Mutations in a minibinder against a bacterial NYN domain-containing protein

Target, a bacterial NYN domain-containing protein: MFVDYEHWYYGYHNKVQMKPNVEEWIDELKQEYEIHKLYIFGDFSEPKIGTELEKLKELTELVVHTASTKEGVDKDFTDIIMLDTIYRNMADKNDDEVYILFTGDAHFTRVVEYLKEKDKKVIIYGVKFAFSNALKSAATSYVEMPRQEQERNHYNDLILISLDRLRSKNAARKPSYWKTIESVASYNRVSKSRVKTALDGMISQKYIEVTTKKTGRNREYTQQLLEVDWTQLQEDGLWQSAAR

Starting minibinder: SSDEEDLEKLDDLFYELMFYGDEDDEENEEALAEIYRIVGRSSSEELIELYRRFRRAMLDIYRSFRRR

Co-folded model of the target and the binder:
Amino acid sequence: MFVDYEHWYYGYHNKVQMKPNVEEWIDELKQEYEIHKLYIFGDFSEPKIGTELEKLKELTELVVHTASTKEGVDKDFTDIIMLDTIYRNMADKNDDEVYILFTGDAHFTRVVEYLKEKDKKVIIYGVKFAFSNALKSAATSYVEMPRQEQERNHYNDLILISLDRLRSKNAARKPSYWKTIESVASYNRVSKSRVKTALDGMISQKYIEVTTKKTGRNREYTQQLLEVDWTQLQEDGLWQSAAR
Amino acid sequence: SSDEEDLEKLDDLFYELMFYGDEDDEENEEALAEIYRIVGRSSSEELIELYRRFRRAMLDIYRSFRRR
């Protein structure tokens, strides 16, 4: 398996405001495949990615630092090293039947075609909105990341973390629907529309109930207030209130 | 010690105001009054800077909310 961690990390950060969960991804793949080697590529001298290095080293010894001396070369250098590593793996091994790549870059289209010419199955994982159509067409199969459920669960958790903090201080008080959207988005530096979609989803699924209250001196304002069913969330495995 | 306690209390009061009620809410008015008492008795630059950041964030949220 070959992972462009720069594609994954910056794709998630820029397109969906999420962080990669490499361990979860590997655990899913182990259910279907015997993983022989996992290579993870990136320039870990970069501050944002560099904080991930120790966690990645716990998953594999094959963390490849793609350090660069120039900014323009940095982007191309990771791809070059990854391509070189794939070709060397092919040359040294002739019994791997399946190649799994995490990348969206069309630069890999030719190596994918070559692998298929050698009777290999090539499965490509790529970040949604950063996944080239040429690469999708060349692959044996492809998966866009994050999965809809993973993205939904991420934004649900951002909301629930904030609401849990509030209830720990004052369980009787109900937060505002609109203030929750604005403040969760602002606090976490994420899209308001994605927070709203997640909140509305939890309301539709009955995890959160909305009630209406008139407020202001002459009851001239209307507020929508949230009530969370924490018991149901915990029973459904969607919330864990204690540190673990 | 006293400054650390005041910072935690201030942070909690800010968090409450970000999620609860409107400006006329009695509990919000009490929280805001406590914020002013903490800031008004403090000479800590860290605490005053936290208050300034909070004030900016709340103005942005209230402006966004009221445009609806």
């Amino acid at each position: 398996m070959f992972v462009d961690y720069e594609h994954w990390y910056y794709g998630y950060h820029n397109k969906v405001q999420m962080k990669p969960n490499v361990e979860e991804w590997i655990d899913e793949l182990k259910q279907e495949y015997e993983i022989h080697k996992l290579y993870i590529f990136g320039d870990f001298s970069e501050p944002k990615i560099g904080t991930e290095l120790e966690k990645l080293k716990e998953l594999t010894e094959l963390v490849v630092h793609t350090a660069s001396t120039k900014e323009g070369v940095d982007k191309d250098f990771t791809d070059i090293i990854m391509l070189d590593t794939i070709y060397r793996n092919m040359a040294d091994k002739n019994d791997d039947e399946v190649y799994i790549l995490f990348t969206g870059d069309a630069h890999f289209t030719r190596v994918v075609e070559y692998l298929k010419e050698k009777d290999k199955k090539v499965i490509i994982y790529g970040v949604k909105f950063a996944f080239s159509n040429a690469l999708k067409s060349a692959a044996t199969s492809y998966v866009e990341m994050p999965r809809q459920e993973q993205e939904r669960n991420h934004y649900n958790d951002l909301i629930l973390i904030s609401l849990d903090r509030l209830r720990s201080k004052n369980a009787a008080r109900k937060p505002s629907y609109w203030k929750t959207i604005e403040s969760v988005a602002s606090y976490n530096r994420v899209s308001k529309s994605r927070v709203k979609t997640a909140l509305d989803g939890m309301i539709s699924q009955k995890y959160i109930e909305v009630t209406t209250k008139k407020t202001g001196r002459n009851r001239e304002y209307t507020q929508q207030l949230l009530e969370v069913d924490w018991t149901q969330l915990q029973e459904d495995g969607l919330w864990q209130s204690a540190a673990r | 010690s006293s400054d650390e306690e005041d910072l935690e209390k201030l942070d909690d009061l800010f968090y409450e105001l970000m999620f609860y009620g409107d400006e006329d809410d009695e509990e919000n008015e009490e929280a805001l009054a406590e914020i002013y008492r903490i800031v008004g008795r403090s000479s800590s630059e860290e605490l005053i800077e936290l208050y300034r950041r909070f004030r900016r964030a709340m103005l942005d949220i209230y402006r966004s909310f009221r445009r609806r």

All structures and outcomes described here were computed from a structural model, and although plausible, none has been checked by experiment.

Variant 1. The starting design served as the parent for D24V and E27R. The binder's loop residue Asp24 had grazed target Gly216 and Arg217, while Glu27, in helix 2, had formed a salt bridge with target Arg173. Predicted affinity decreased, and the parent was kept. The variant could not be placed reliably on the target. An arginine facing Arg173 may have been repelled, although the loop mutation could also have contributed.

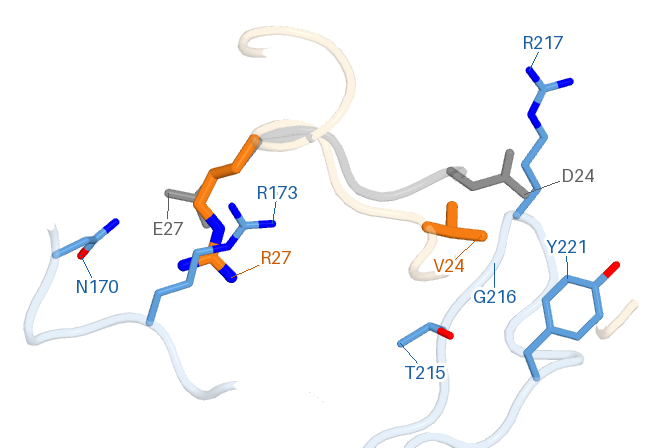
E27R and D24V overlaid on the parent's pose near target Arg173, Gly216 and Arg217, with old side chains in gray, new ones in orange and target residues in blue. Dashes in these pictures mark polar contacts in a single prediction; a bond that most other predictions lack is treated as absent in the text.

Variant 2. F19L and Y20S replaced the aromatic pair where the binder's helix 1 runs into the loop. Phe19 had nestled among target Ser162, Leu166, Thr180, Ser183 and Val184, and Tyr20 had lain against Leu166, Arg173, Lys174 and Pro175. The variant was predicted to bind far worse and was dropped. No dependable binding mode emerged. The smaller side chains probably could not cover the surface occupied by the rings.

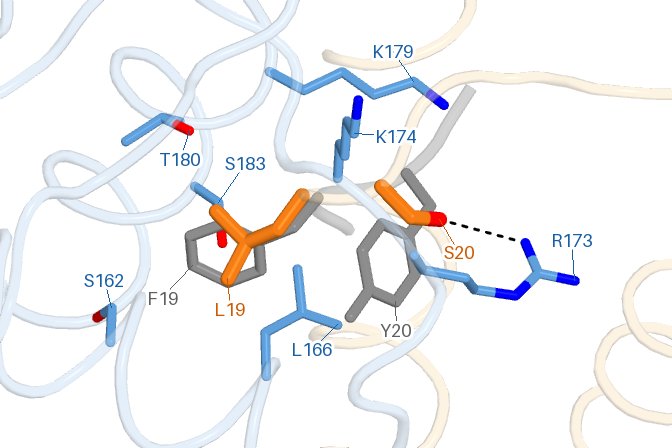
F19L and Y20S with target Leu166, Arg173, Thr180 and Ser183.

Variant 3. M18D was paired with F19L in helix 1. Met18 had touched target Ser183 and made a backbone hydrogen bond to it, beside the site filled by the binder's Phe19. The predicted effect was strongly negative, so the parent stood. The modelled placement was again uncertain. Losing the ring and putting a carboxylate where it might be partly buried were both plausible costs.

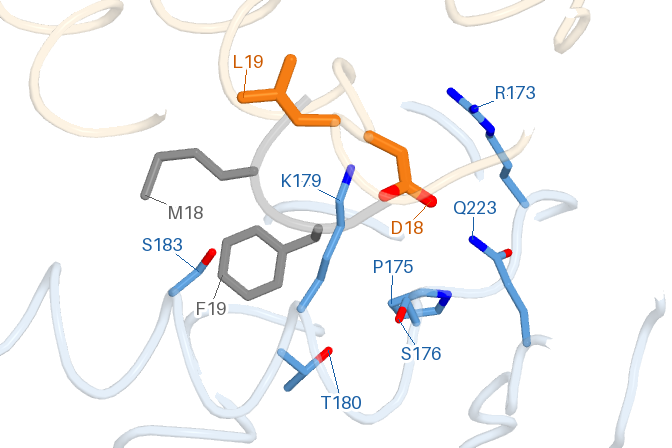
F19L and M18D overlaid on the parent's pose near target Lys179, Thr180 and Ser183.

Variant 4. E27I and N28D altered helix 2, where Glu27 had paired its charge with target Arg173 and Asn28 had hydrogen-bonded to the same arginine. The mutations were expected to hurt binding and were not kept. Without a trustworthy pose, the new contacts were unknown. A disturbed polar network around Arg173 was a possible cause, but neither mutation could be singled out.

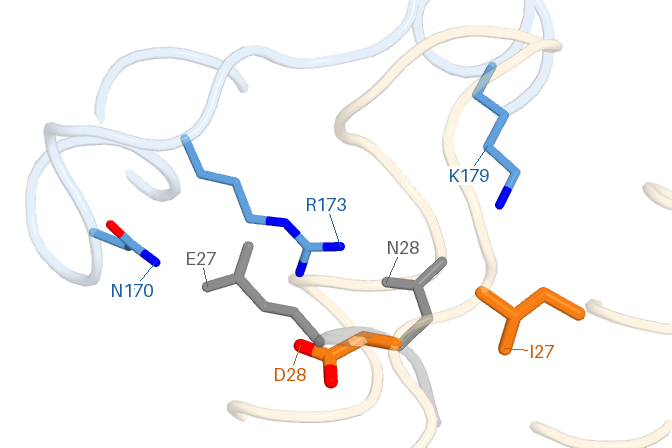
E27I and N28D superimposed on the parent's pose beside target Asn170 and Arg173.

Variant 5. F14Q and Y15F changed adjacent residues in helix 1. Phe14 had made no lasting contact with the target, whereas Tyr15 had rested against target Ser162, Arg165, Leu166 and Tyr187, with a hydrogen bond to Ser162. Predicted affinity increased, and this variant became the parent. Phe15 kept the same neighbors without the hydrogen bond, Gln14 stayed out of the interface, and the binder's Ile61 came against target Glu182. The hydroxyl's bond may not have repaid the cost of shedding water, though the polar replacement at position 14 could also have mattered.

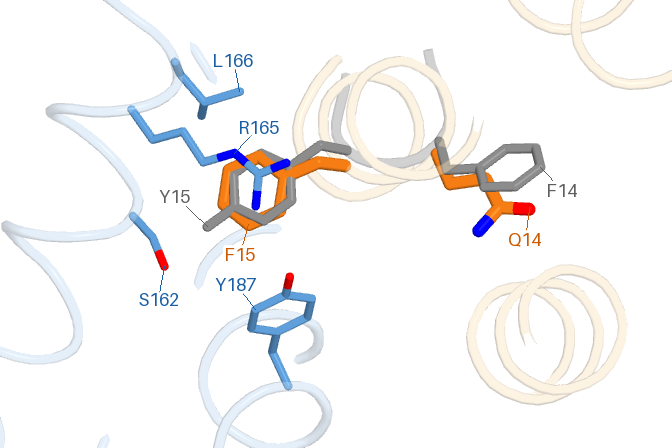
Y15F and F14Q with target Ser162, Arg165, Leu166 and Tyr187.

Variant 6. D12W and M18Q were made in helix 1 of the new parent. Asp12 had formed salt bridges with target Arg165 and Lys169, and Met18 had leaned on Ser183. The pair was predicted to weaken binding and was set aside. Trp12 lay against target Arg165, Leu166 and Lys169, while Gln18 kept only the backbone hydrogen bond to Ser183. Aromatic bulk was probably a poor exchange for a negative charge at this basic patch, although M18Q may have shared the cost.

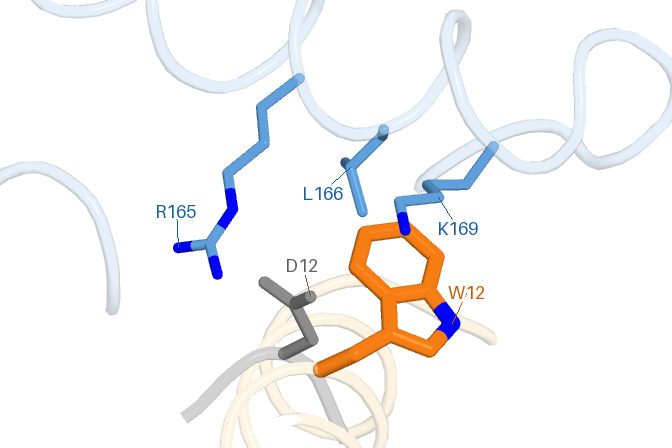
D12W beside target Arg165, Leu166 and Lys169.

Variant 7. F15A and F19Y changed two rings a turn apart in helix 1, both of which had touched target Ser162 and Leu166. Predicted affinity decreased sharply, and the parent remained. Ala15 hardly reached Leu166, and Tyr19 met target Pro175 but lost Ser162 and Val184. Nearby salt bridges rearranged, and the binder's Arg56 came close to the like-charged target Arg189. Removing one ring likely left a gap, while adding a hydroxyl to the other may have shifted its seating.

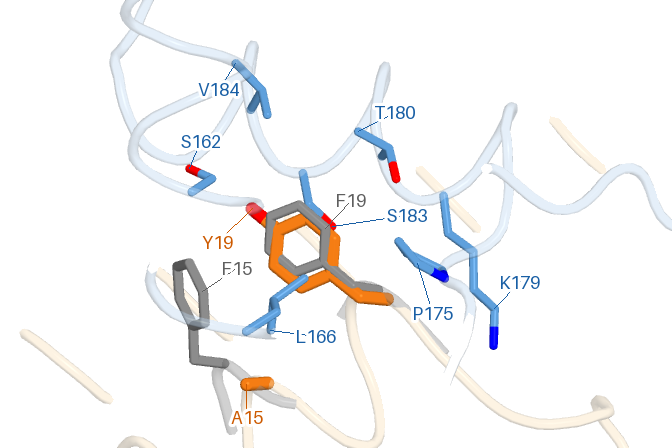
F19Y and F15A with target Ser162, Leu166, Pro175 and Val184.

Variant 8. E16M accompanied Y20F. Glu16, in helix 1, had only brushed target Leu166 and Lys169, and Tyr20 had spanned Leu166 and the target loop from Arg173 to Pro175. Predicted affinity was essentially unchanged, and neither mutation was adopted. Met16 settled against Lys169. Phe20 kept Leu166 and Arg173 but traded Lys174 and Pro175 for Asn170, and the binder's loop gained backbone hydrogen bonds to the target. The tyrosine hydroxyl appeared dispensable.

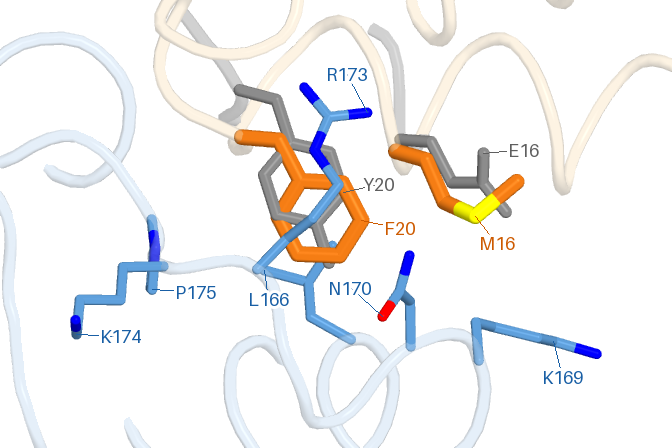
Y20F and E16M with target Leu166, Lys169, Asn170 and Arg173.

Variant 9. Y20F was combined with F65V. Tyr20 had lain along the target loop around Arg173, and Phe65, in helix 3, had contacted target Trp178 and Lys179. The predicted effect was neutral, leaving the parent in place. Phe20 sat as in variant 8, and Val65 only skimmed Trp178. The binder's loop gained backbone hydrogen bonds but lost the salt bridge from Asp25 to target Arg173. Either the ring at position 65 contributed little, or gains and losses cancelled.

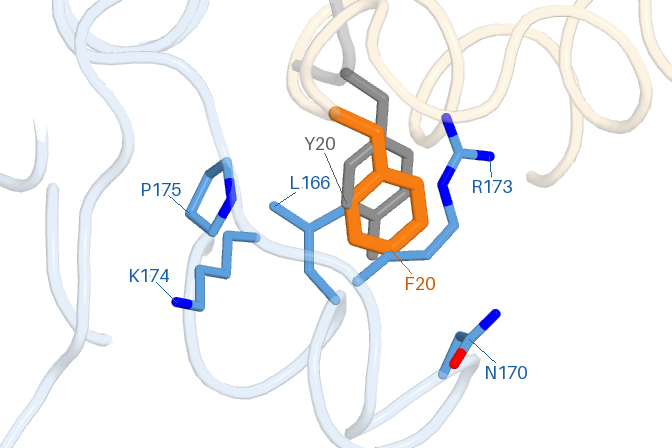
Y20F among target Leu166, Asn170 and Arg173.

Variant 10. M18A and A57M removed a methionine from helix 1 and added one to helix 3. Met18 had rested on target Ser183, while Ala57 had lacked a steady partner on the target. The variant was predicted to bind better and became the parent. Ala18 preserved the backbone hydrogen bond to Ser183, and Met57 reached target Ser186 and Tyr187. The binder's Ala18 and Phe19 now touched Tyr187 as well. Fuller nonpolar packing around that tyrosine was the likely reason, with the credit belonging to the pair.

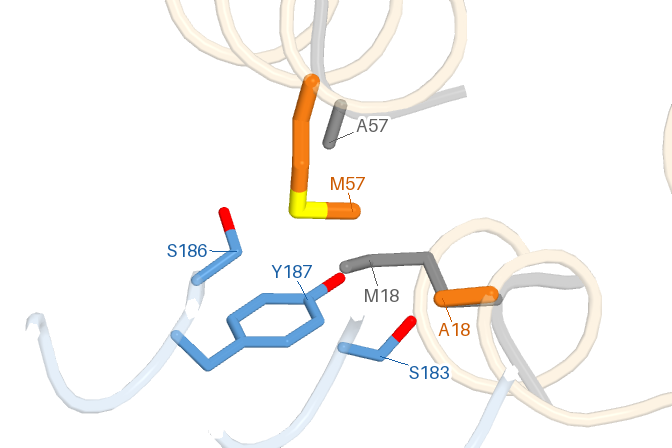
M18A and A57M with target Ser183, Ser186 and Tyr187.

Variant 11. Y20F and F65V were applied to this parent, in which Tyr20 still lined the target's Arg173 loop and Phe65 still met Trp178 and Lys179. They were expected neither to help nor to hurt, and were not carried forward. Phe20 retained the tyrosine's contacts and added target Asn170, while Val65 lightly touched Trp178 and Glu182. Contacts elsewhere lapsed, including that of the binder's Ala18 with target Tyr187. A large side chain at position 65 again seemed optional.

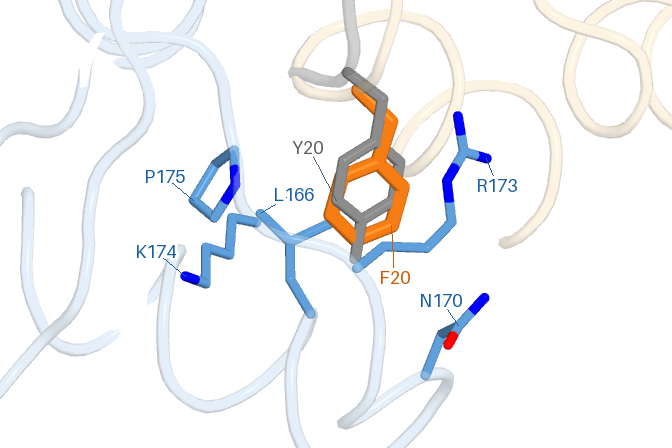
Y20F with target Leu166, Asn170, Arg173, Lys174 and Pro175.

Variant 12. Y20F was joined by A31L in helix 2. Ala31 had made no regular target contact, whereas Tyr20 had covered target Leu166 and the Arg173 loop. The variant was predicted to bind about as well as the parent, which was retained. Phe20 again added Asn170, and Leu31 just reached Arg173. Target Lys179 lost its salt bridge with the binder's Asp22 but gained a hydrogen bond to the Gly21 backbone. The leucine was probably too peripheral to bury much surface.

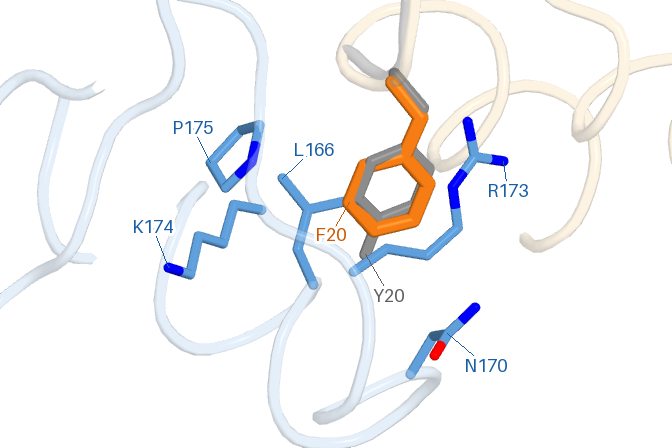
Y20F beside target Leu166, Asn170 and the stretch from Arg173 to Pro175.

Variant 13. E23D shortened a loop residue that had touched target Tyr221, and Y62L replaced a helix 3 tyrosine that had lain against target Lys179 and hydrogen-bonded to it. Predicted affinity held steady, and the parent was kept. Leu62 made no persistent contact, but the binder's Asp23 and Glu27 formed hydrogen bonds to target Thr215 and Asn170, respectively. These may have offset the losses, or the original contacts may have been worth little.

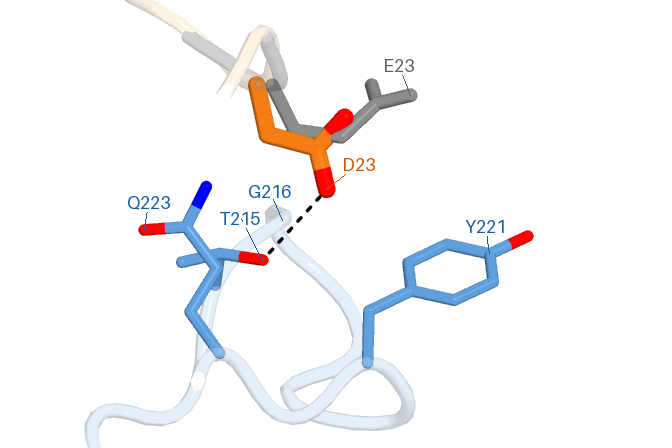
E23D near target Thr215 and Tyr221.

Variant 14. E27Q neutralized a salt-bridge partner of target Arg173, and R53F replaced a helix 3 residue with no stable target contact. There was no appreciable change in predicted affinity, and the parent stayed. Gln27 still lay against Arg173, and Phe53 reached target Tyr187 as the binder's Ala18 lost touch with it. The charge at position 27 thus seemed nonessential, unless the new ring compensated for its loss.

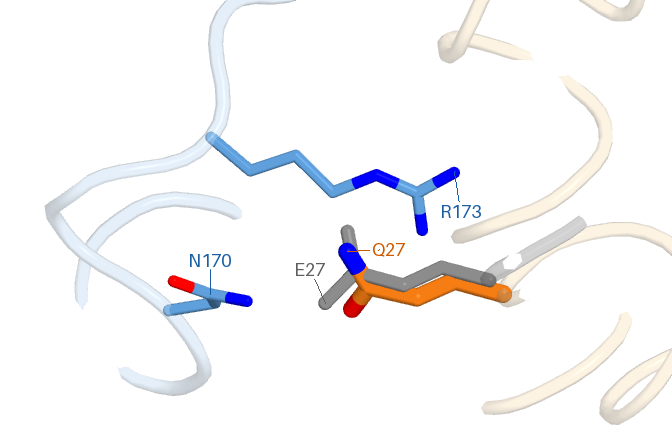
E27Q with target Asn170 and Arg173.

Variant 15. D11S and R68E changed distant parts of the binder's chain. Asp11, in helix 1, had formed a salt bridge with target Arg165, and the terminal Arg68 had rested on Trp178. The predicted effect was negligible, and the mutations were left behind. Ser11 hydrogen-bonded to Arg165, while Glu68 made only glancing contact with target Trp178 and Lys192. A neutral hydrogen bond may have sufficed because the binder's Asp12 still supplied a countercharge to Arg165.

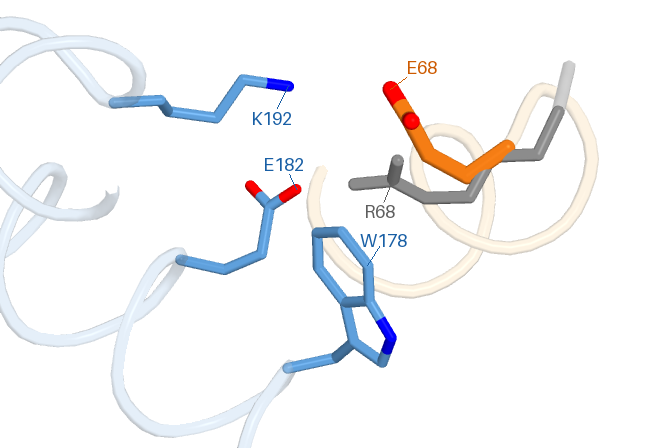
R68E near target Trp178, Glu182 and Lys192.

Variant 16. F19R was paired with I61M. Phe19 had filled the site lined by target Leu166, Thr180, Val184 and Tyr187, and Ile61, in helix 3, had touched Glu182. The mutations were predicted to weaken binding greatly and were rejected. Arg19 hydrogen-bonded to target Ser162 but lost Thr180, Val184 and Tyr187, and the binder's Phe15 and Ala18 also parted from Tyr187. Met61 added a contact with target Lys179. The likeliest cause was a charge disrupting the nonpolar cluster.

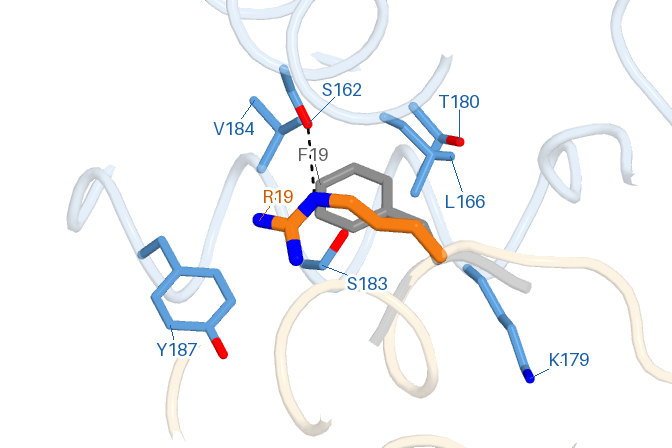
F19R among target Ser162, Leu166, Thr180, Val184 and Tyr187.

Variant 17. F19E and Y20D put acids in place of the rings that had shared target Leu166 and extended toward Val184 and Pro175, respectively. Predicted affinity decreased steeply, so the parent was retained. The model gave no convincing arrangement of the complex. Despite the basic target residues nearby, carboxylates probably could not replace the broad ring surfaces and would have been costly to bury.

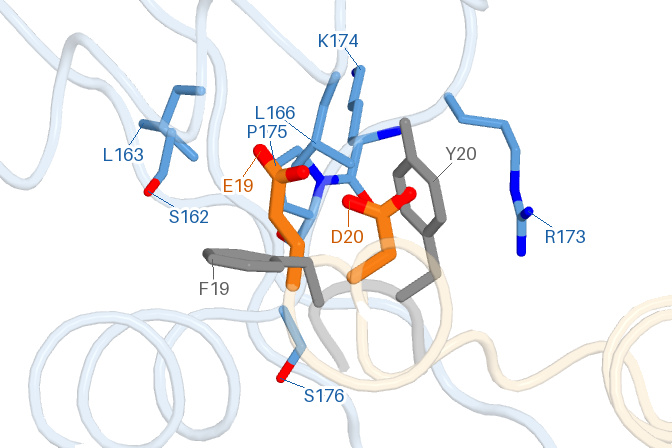
F19E and Y20D overlaid on the parent's pose near target Ser162, Leu166, Arg173 and Pro175.

Variant 18. F19H and D22I changed the ring seated between target Leu166 and Val184 and a loop aspartate that had formed a salt bridge with target Lys179. This variant was predicted to bind worse and was not adopted. His19 kept Leu166, Thr180 and Ser183 but lost Ser162, Val184 and Tyr187, while Ile22 merely grazed target Gln223. The smaller, more polar ring likely filled the site less well, and the missing salt bridge may have added to the cost.

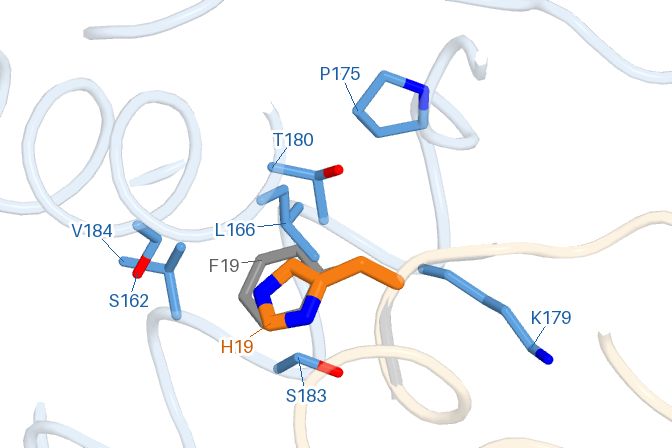
F19H with target Leu166, Thr180, Ser183 and Val184.

The best design was variant 10, which carried F14Q, Y15F, M18A and A57M. Its interface was modelled with confidence, and it was predicted to bind far better than the starting design.

Final minibinder: SSDEEDLEKLDDLQFELAFYGDEDDEENEEALAEIYRIVGRSSSEELIELYRRFRRMMLDIYRSFRRR

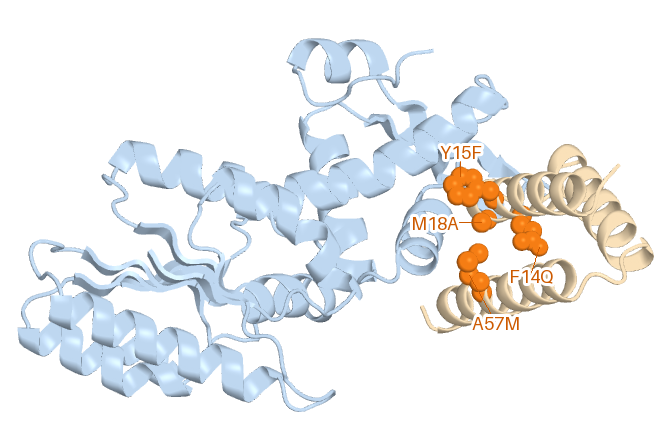
The final complex, with the target in pale blue, the binder in pale orange and the side chains that differ from the start as orange spheres.

The predictions favor a binder built around an aromatic core, with phenylalanines at positions 15 and 19 against the target helices bearing Leu166 and Tyr187, and tyrosine or phenylalanine at position 20 along the Arg173 loop. Every variant that replaced Phe19 had lower predicted affinity, although each carried a second mutation. Phe15 was favored together with Gln14, and a small Ala18 together with a long, nonpolar Met57 that extended the packing around target Tyr187.

Around this core, the predictions favor acidic or polar binder residues facing the target's basic ones: Asp12 toward Arg165 and Lys169, and Glu27 or Gln27 with Asn28 toward Arg173. Binder positions 11, 16, 23, 31, 53, 62, 65 and 68 tolerated the mutations tried, without predicted gain. The changes to avoid, as far as paired mutations can show, are charged, polar or smaller side chains at position 19, loss of the ring at 15 or 20, and hydrophobic or positive replacements for the acids at 12 and 27.